The target is a MaoC-like domain-containing protein.

Target sequence: MSVNSADLAVGTEIGSRTLEISRADLVKYAGASGDFNPIHWNDRFAREVELPGVIAHGMFTMGAAVQLVTDWIGDPGAVVSYGTRFTKPVPVADIDGAPGAVVEVTGVVGALNNDAGTARIDLTVTLDGQKVLVKAQAVVRLT

Starting minibinder sequence: ESVEERIVRLLRERGLIYDTSDRRVIDVEVRRAGDEYLVIVRYRDSDGDESVAVIVVDKDANLL

Backbone model:
Amino acid sequence: MSVNSADLAVGTEIGSRTLEISRADLVKYAGASGDFNPIHWNDRFAREVELPGVIAHGMFTMGAAVQLVTDWIGDPGAVVSYGTRFTKPVPVADIDGAPGAVVEVTGVVGALNNDAGTARIDLTVTLDGQKVLVKAQAVVRLT
Amino acid sequence: ESVEERIVRLLRERGLIYDTSDRRVIDVEVRRAGDEYLVIVRYRDSDGDESVAVIVVDKDANLL
Repeated sequence: MSVNSADLAVGTEIGSRTLEISRADLVKYAGASGDFNPIHWNDRFAREVELPGVIAHGMFTMGAAVQLVTDWIGDPGAVVSYGTRFTKPVPVADIDGAPGAVVEVTGVVGALNNDAGTARIDLTVTLDGQKVLVKAQAVVRLT
Repeated sequence: ESVEERIVRLLRERGLIYDTSDRRVIDVEVRRAGDEYLVIVRYRDSDGDESVAVIVVDKDANLL
């Protein structure tokens, strides 16, 4: 299913999803990214630096969240730019039978640029109702 | 100058902690674990939104 630019307005909701983040996801991301900062895998280190335990890589959360946009537009290559700033850590628990962290993502059209044929999608990304990203915005080429 | 203060100074000199026209540093905190240091940089932008960057370094501010 493709997005029809004639159907978009500022305020159009593009959807939502729940992201379940696991300790295994962080191990895979560390290998893929080369980011082996111990706050992402070592509970002892994380607690020694006064974090509540292992936290997700900010870039992992950022990348997982934009999947709402790429699935909506149907083409990852349509993303012209994407940026965010990180505001709160995402602790990822290691508890048998429970997800490590549950992050909610919603997206809305925040701006349209008819001359460029683009839309800016504003993402709201929360953990327990608190934003973990701010200014999470993807610009996508329509059509 | 403490180790923590030296780390912050070196990160500033190397351009890893800095203000921009639309975002300023409002706090820098350093937490030690063994021979490694977590540096927490807090920012506020022109809209009043706060954000955080974290860096893990050794005592000479080399990224880990």

All structures and binding effects described here are computed predictions, and none has been measured.

## Variant 1: S51F

The starting design serves as the first template, the design against which each variant is judged until a superior one replaces it. S51F puts phenylalanine in place of Ser51, which lies in the binder's third strand against the target's Arg85. The two designs are about level by the score, and the template stays. Phe51 also rests on Arg85, while the binder's Arg23 stops doing so, so the ring may merely exchange one contact for another.

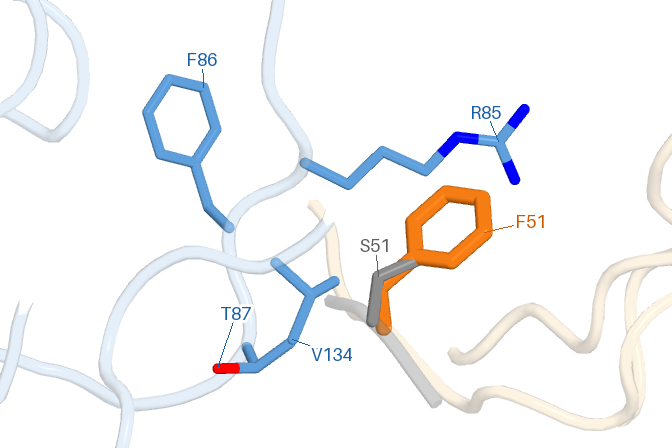
S51F, with the old side chain in gray, the new one in orange and the target's Arg85, Phe86, Thr87 and Val134 in blue. The close-ups each come from a single predicted structure, whose polar contacts are dashed; a bond that most other predictions lack is treated as absent in the text.

## Variant 2: L38P

Leu38, in the binder's second strand, sits against the target's Ile39 and Val49. With proline here, the design is far less likely to bind, by the model, and no reliable bound arrangement emerges. Proline probably both removes hydrophobic packing and disturbs the strand, since it lacks a backbone amide hydrogen.

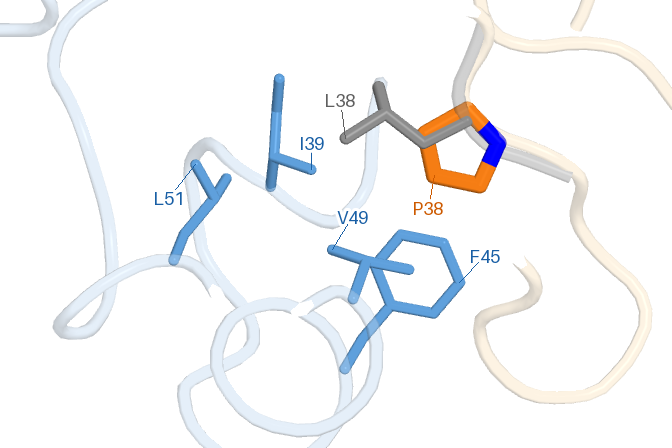
L38P overlaid on the template's pose, with the target's Ile39, Phe45, Val49 and Leu51.

## Variant 3: A33I

A33I enlarges a residue of the binder's first strand that touches the target's helical Phe45 and Glu48. The variant is far inferior by the score and cannot be placed on the target with confidence. The space beside this helix may admit a methyl group but not a branched side chain.

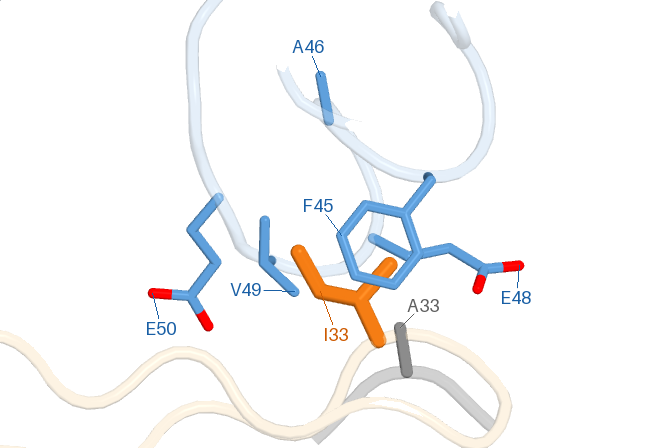
A33I overlaid on the template's pose, near the target's Phe45, Glu48 and Val49.

## Variant 4: V52H

Histidine replaces the binder's Val52, a third-strand residue whose backbone hydrogen-bonds to that of the target's Phe86. Predicted binding is essentially unchanged, and the template keeps valine. His52 preserves the backbone bond and reaches the target's Thr87 and Lys88, but these added contacts bring no evident advantage here.

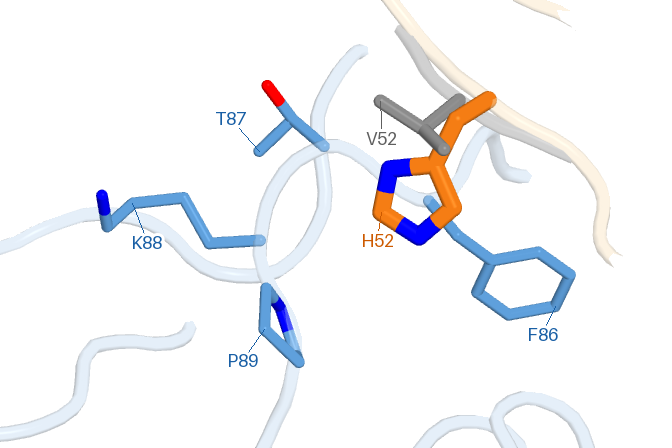
V52H beside the target's Phe86, Thr87, Lys88 and Pro89.

## Variant 5: R32G

R32G removes the side chain of a first-strand binder residue that only grazes the target's Glu48 and Val49. By the model, the variant is about as likely to bind as the template, and it is not adopted. Gly32 remains just as peripheral, although the binder's Leu38 gains contact with the target's Leu51. The arginine side chain apparently contributes little to the interface.

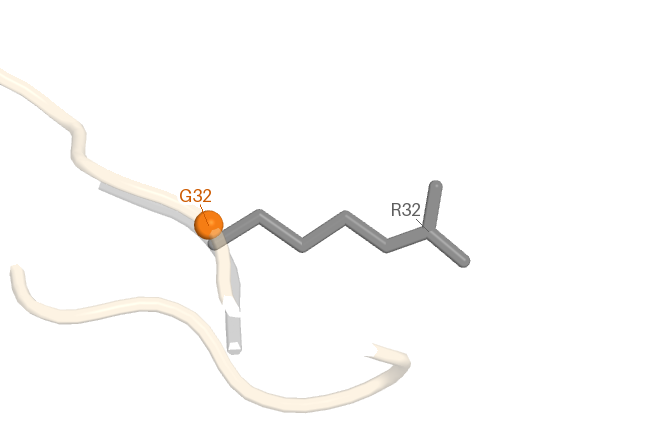
R32G, with no target residue near enough to be drawn.

## Variant 6: A33K

The binder's Ala33, which lies against the target's Phe45 and Glu48, now becomes lysine. This variant is expected to be a weaker binder. It sits differently on the target, and Lys33 finds no consistent partner, even though its charge could in principle complement Glu48. Together with the isoleucine result, this suggests that the position has little room to spare.

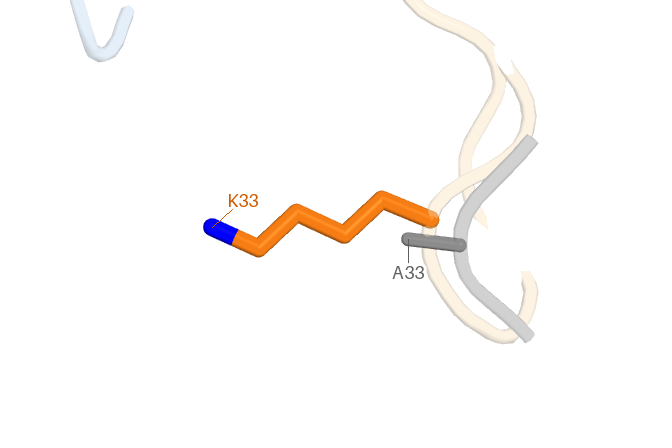
A33K, with the template binder overlaid on the new pose and no target residue near enough to be drawn.

## Variant 7: R31V

Arg31, in the binder's first strand, lies along the target's Val49 and Glu50 and hydrogen-bonds to their backbone. Changing it to valine makes the design far inferior by the score, with no dependable pose. Valine's side chain cannot form those hydrogen bonds, and this template may rely on them to hold the binder in place.

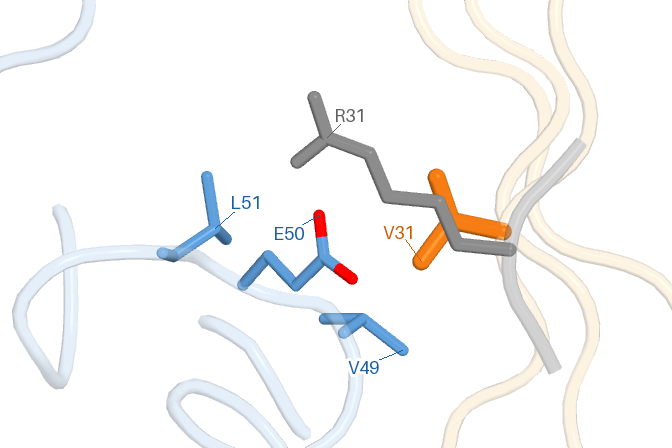
R31V overlaid on the template's pose, with the target's Val49, Glu50 and Leu51.

## Variant 8: V54M

V54M lengthens a residue in the binder's third strand that scarcely reaches the target's Ile39. The variant is expected to be a stronger binder and becomes the template. Met54 packs against the target's Ile39 and Leu51, while the binder's Leu38 gains contact with Leu51 and its Val52 with the target's Thr87. The longer, flexible side chain probably fills hydrophobic space that valine leaves open.

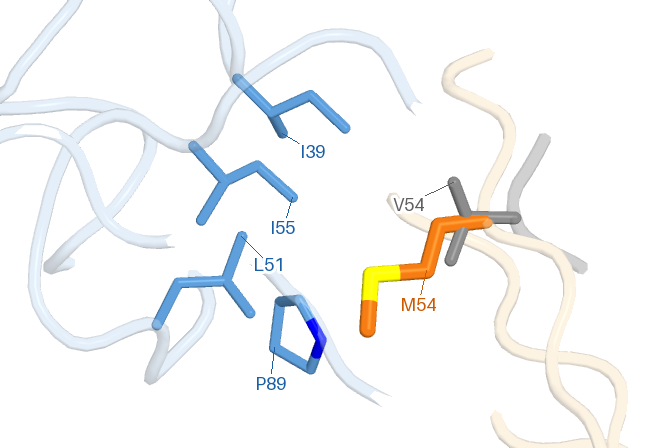
V54M among the target's Ile39, Leu51, Ile55 and Pro89.

## Variant 9: V56Q

In the new template, Val56 of the binder's third strand touches the target's Asn37, Pro38 and Phe45. Glutamine here leaves the design far less likely to bind, by the model. Gln56 keeps Asn37 and Pro38 but loses Phe45. The binder's Leu38 also parts from the target's Leu51, and its Glu29 comes near the target's similarly charged Glu50. A longer polar side chain may fit poorly enough to unsettle neighboring contacts.

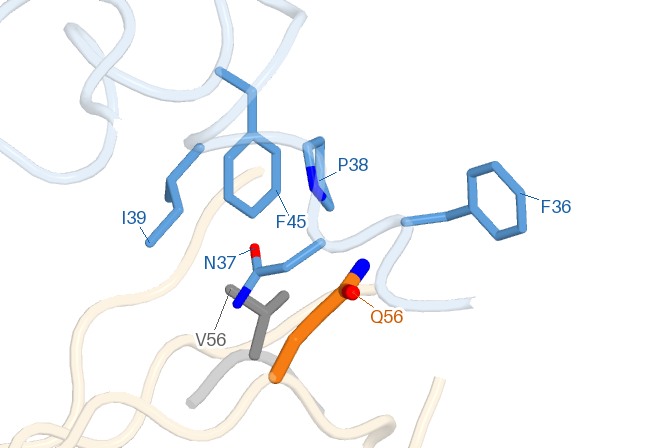
V56Q near the target's Asn37, Pro38 and Phe45.

## Variant 10: D47S

Serine replaces Asp47, a binder loop residue that forms a salt bridge with the target's Lys135. The result is comparable by the score, and the template retains aspartate. Ser47 hydrogen-bonds to the same lysine, so a neutral polar partner seems sufficient, perhaps because the binder's Asp45 and Asp49 supply negative charge nearby.

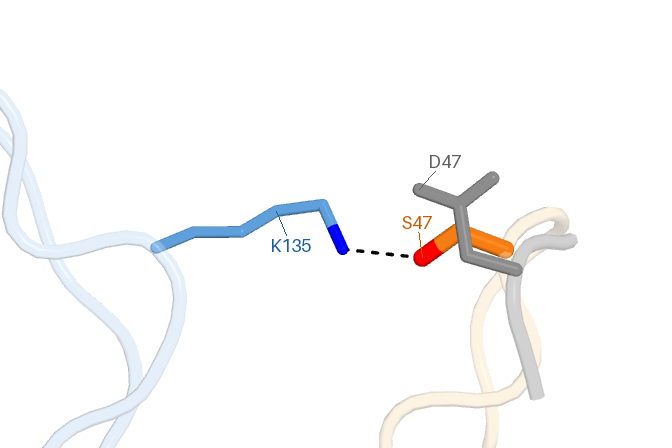
D47S beside the target's Lys135.

## Variant 11: D47Y

The same binder aspartate, paired with the target's Lys135, is changed to tyrosine. This variant is inferior by the score. Tyr47 leans against the lysine with neither a salt bridge nor a hydrogen bond. The comparison with serine suggests that a polar interaction matters here and that packing alone does not replace it.

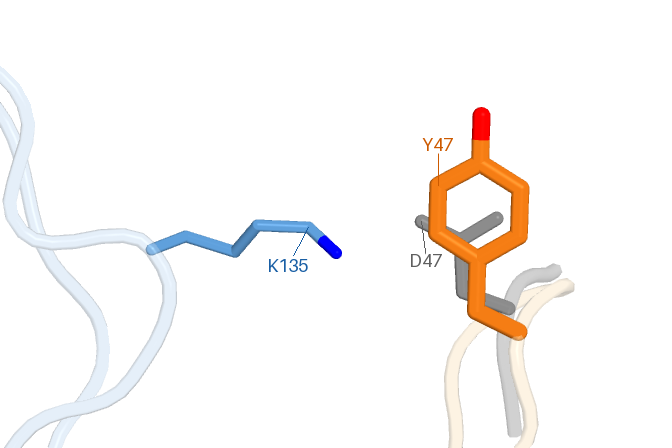
D47Y beside the target's Lys135.

## Variant 12: S51R

S51R places arginine at the binder's Ser51, which in this template only brushes the target's Arg85, Phe86 and Thr87. The variant is expected to be a much weaker binder, and its position on the target is uncertain. Since bulky phenylalanine is tolerated in the starting design, charge is a likelier cause than size: the new arginine would lie close to the target's positive Arg85.

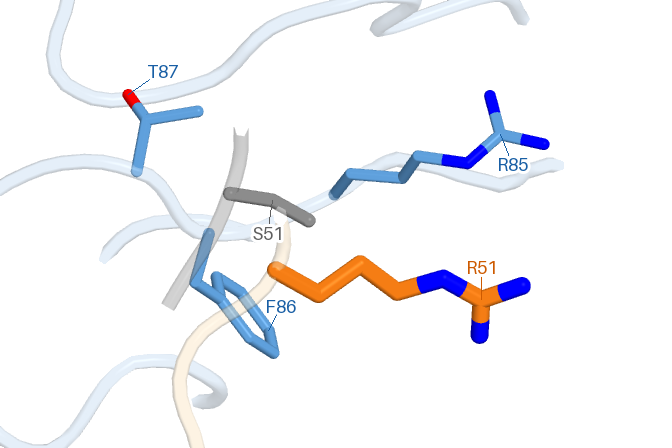
S51R with the target's Arg85, Phe86 and Thr87.

## Variant 13: V56A

V56A trims the binder valine that contacts the target's Asn37, Pro38 and Phe45. By the model, the variant is more likely to bind, and the change joins V54M in the template. Ala56 still touches Pro38 and Phe45, and the binder's Leu64 now reaches both, although its Arg31 loses the hydrogen bond to the target's Glu50. The smaller side chain may let the end of the binder settle against the target.

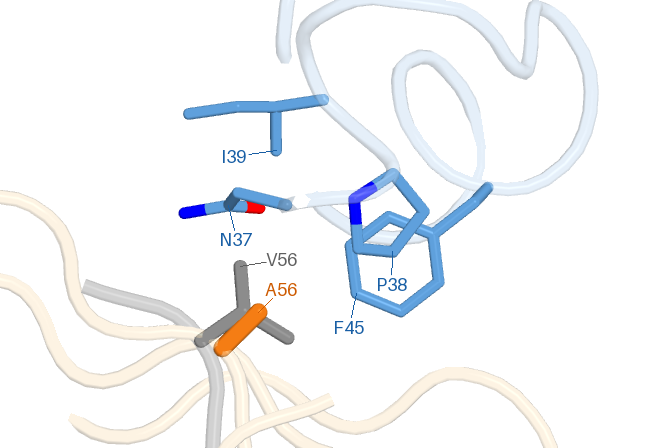
V56A near the target's Asn37, Pro38, Ile39 and Phe45.

## Variant 14: R31P

Proline replaces the binder's Arg31, which now hydrogen-bonds to the backbone of the target's Val49 and lies against Val49 and Glu50. The variant is expected to bind about as well as the template and is not carried forward. Pro31 keeps only the packing with Val49, and the binder's Ala56 loses touch with the target's Phe45. In this template, the arginine's hydrogen bond appears not to be essential.

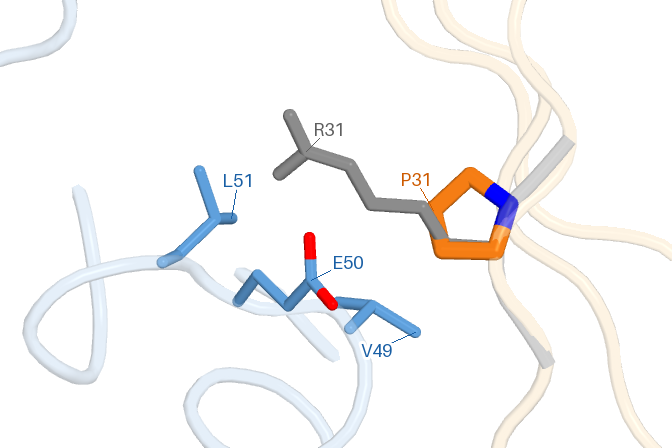
R31P beside the target's Val49, Glu50 and Leu51.

## Variant 15: L38Y

L38Y puts an aromatic ring where the binder's leucine meets the target's Ile39 and Val49. The design is far inferior by the score, and no trustworthy complex is predicted. Tyrosine is probably too large or too polar for this hydrophobic site. Taken with proline, it points to a need for a close aliphatic fit.

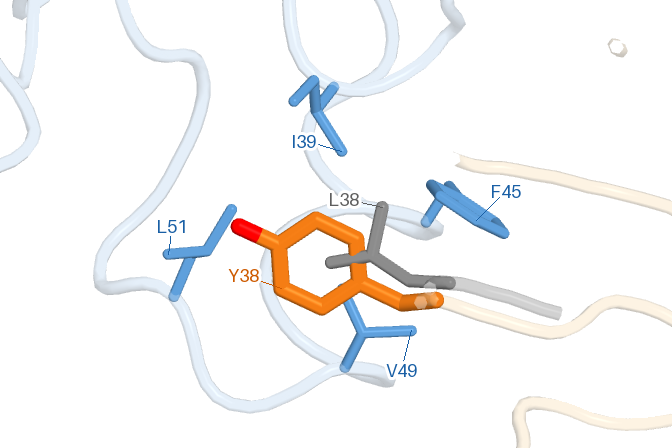
L38Y overlaid on the template's pose, with the target's Ile39, Phe45, Val49 and Leu51.

## Variant 16: R31V

R31V is now made in the V54M+V56A template, where the binder's arginine contacts the target's Val49 and Glu50 and bonds to the Val49 backbone. The variant is expected to be a weaker binder, though the penalty is smaller than in the starting design. Val31 retains packing with Val49, and the intervening changes may cushion the loss of arginine. Proline keeps the same contact without a penalty, so the contacts do not explain the difference between them.

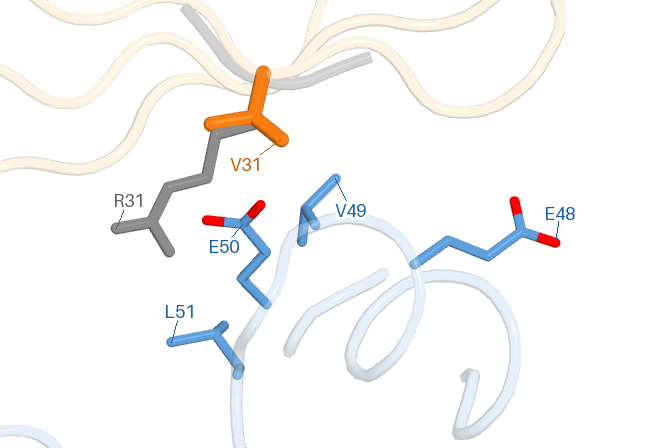
R31V beside the target's Glu48, Val49, Glu50 and Leu51.

## Variant 17: V52H

V52H is also made in the V54M+V56A template, where the binder's Val52 pairs with the backbone of the target's Phe86 and touches Thr87. The variant is superior by the score and becomes the template. His52 keeps both interactions and adds the target's Lys88, while the binder's Ala56 and Leu64 lose contact with the target's Phe45. Broader coverage of the target loop may account for the gain. However, histidine makes the same contacts without benefit in the starting design, so its value seems to depend on one or both earlier changes.

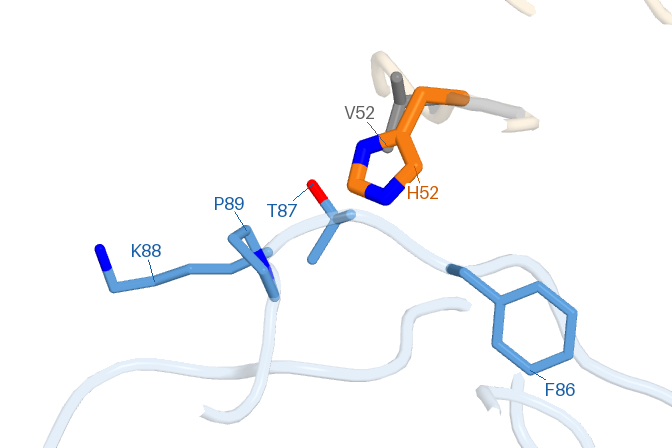
V52H with the target's Phe86, Thr87, Lys88 and Pro89.

## Variant 18: E36W

Tryptophan replaces Glu36, a residue of the binder's second strand in only marginal contact with the target's Phe45. The variant is neither clearly superior nor inferior by the score, and the template stands. Trp36 lies against the target's Pro38 and Phe45, which suggests that extra packing at this spot adds little.

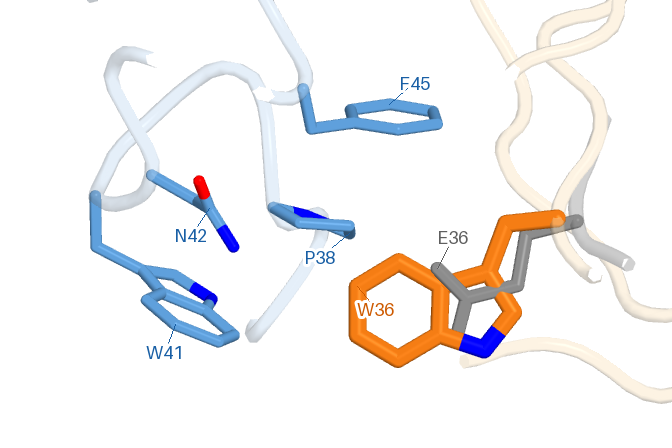
E36W near the target's Pro38, Trp41, Asn42 and Phe45.

## The overall design and the target's preferences

The best design of the series carries V52H+V54M+V56A. It is far superior to the starting design by the score, and its interface is predicted with confidence.

Final sequence: ESVEERIVRLLRERGLIYDTSDRRVIDVEVRRAGDEYLVIVRYRDSDGDESHAMIAVDKDANLL

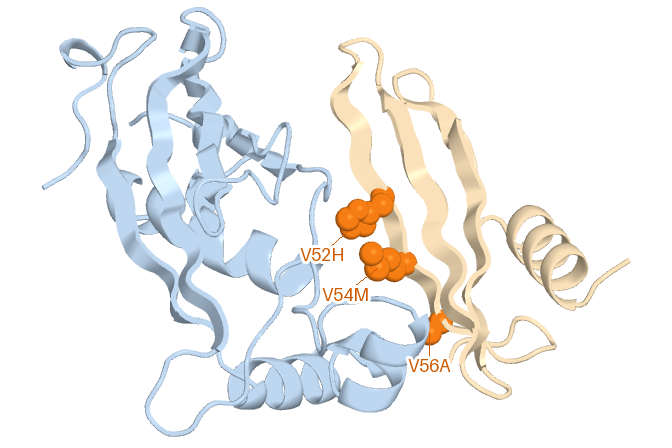
The final complex, with the target in pale blue, the binder in pale orange and the side chains of V52H+V54M+V56A as orange spheres.

The predictions favor a binder that covers the target's Ile39, Val49 and Leu51 with well-fitting hydrophobic side chains, namely leucine at binder position 38 and methionine at 54. Small residues suit the flanking sites: alanine at 33 against the target's Phe45 and Glu48, and alanine at 56 against its Asn37 and Pro38. Proline or tyrosine at 38, larger residues at 33 and glutamine at 56 are all disfavored. At binder position 31, arginine serves in every template and proline is tolerated in the one tested, whereas valine is inferior in both settings tried.

Along the target's loop from Arg85 to Lys88, the favored design makes backbone hydrogen bonds through binder positions 50 and 52, with histidine preferred at 52 once Met54 and Ala56 are present. The binder's Asp22, Asp45, Asp47 and Asp49 meet the positive patch formed by the target's Arg85 and Lys135. Here the predictions favor an acidic or small hydrogen-bonding side chain over tyrosine at binder position 47, and they weigh strongly against arginine at 51.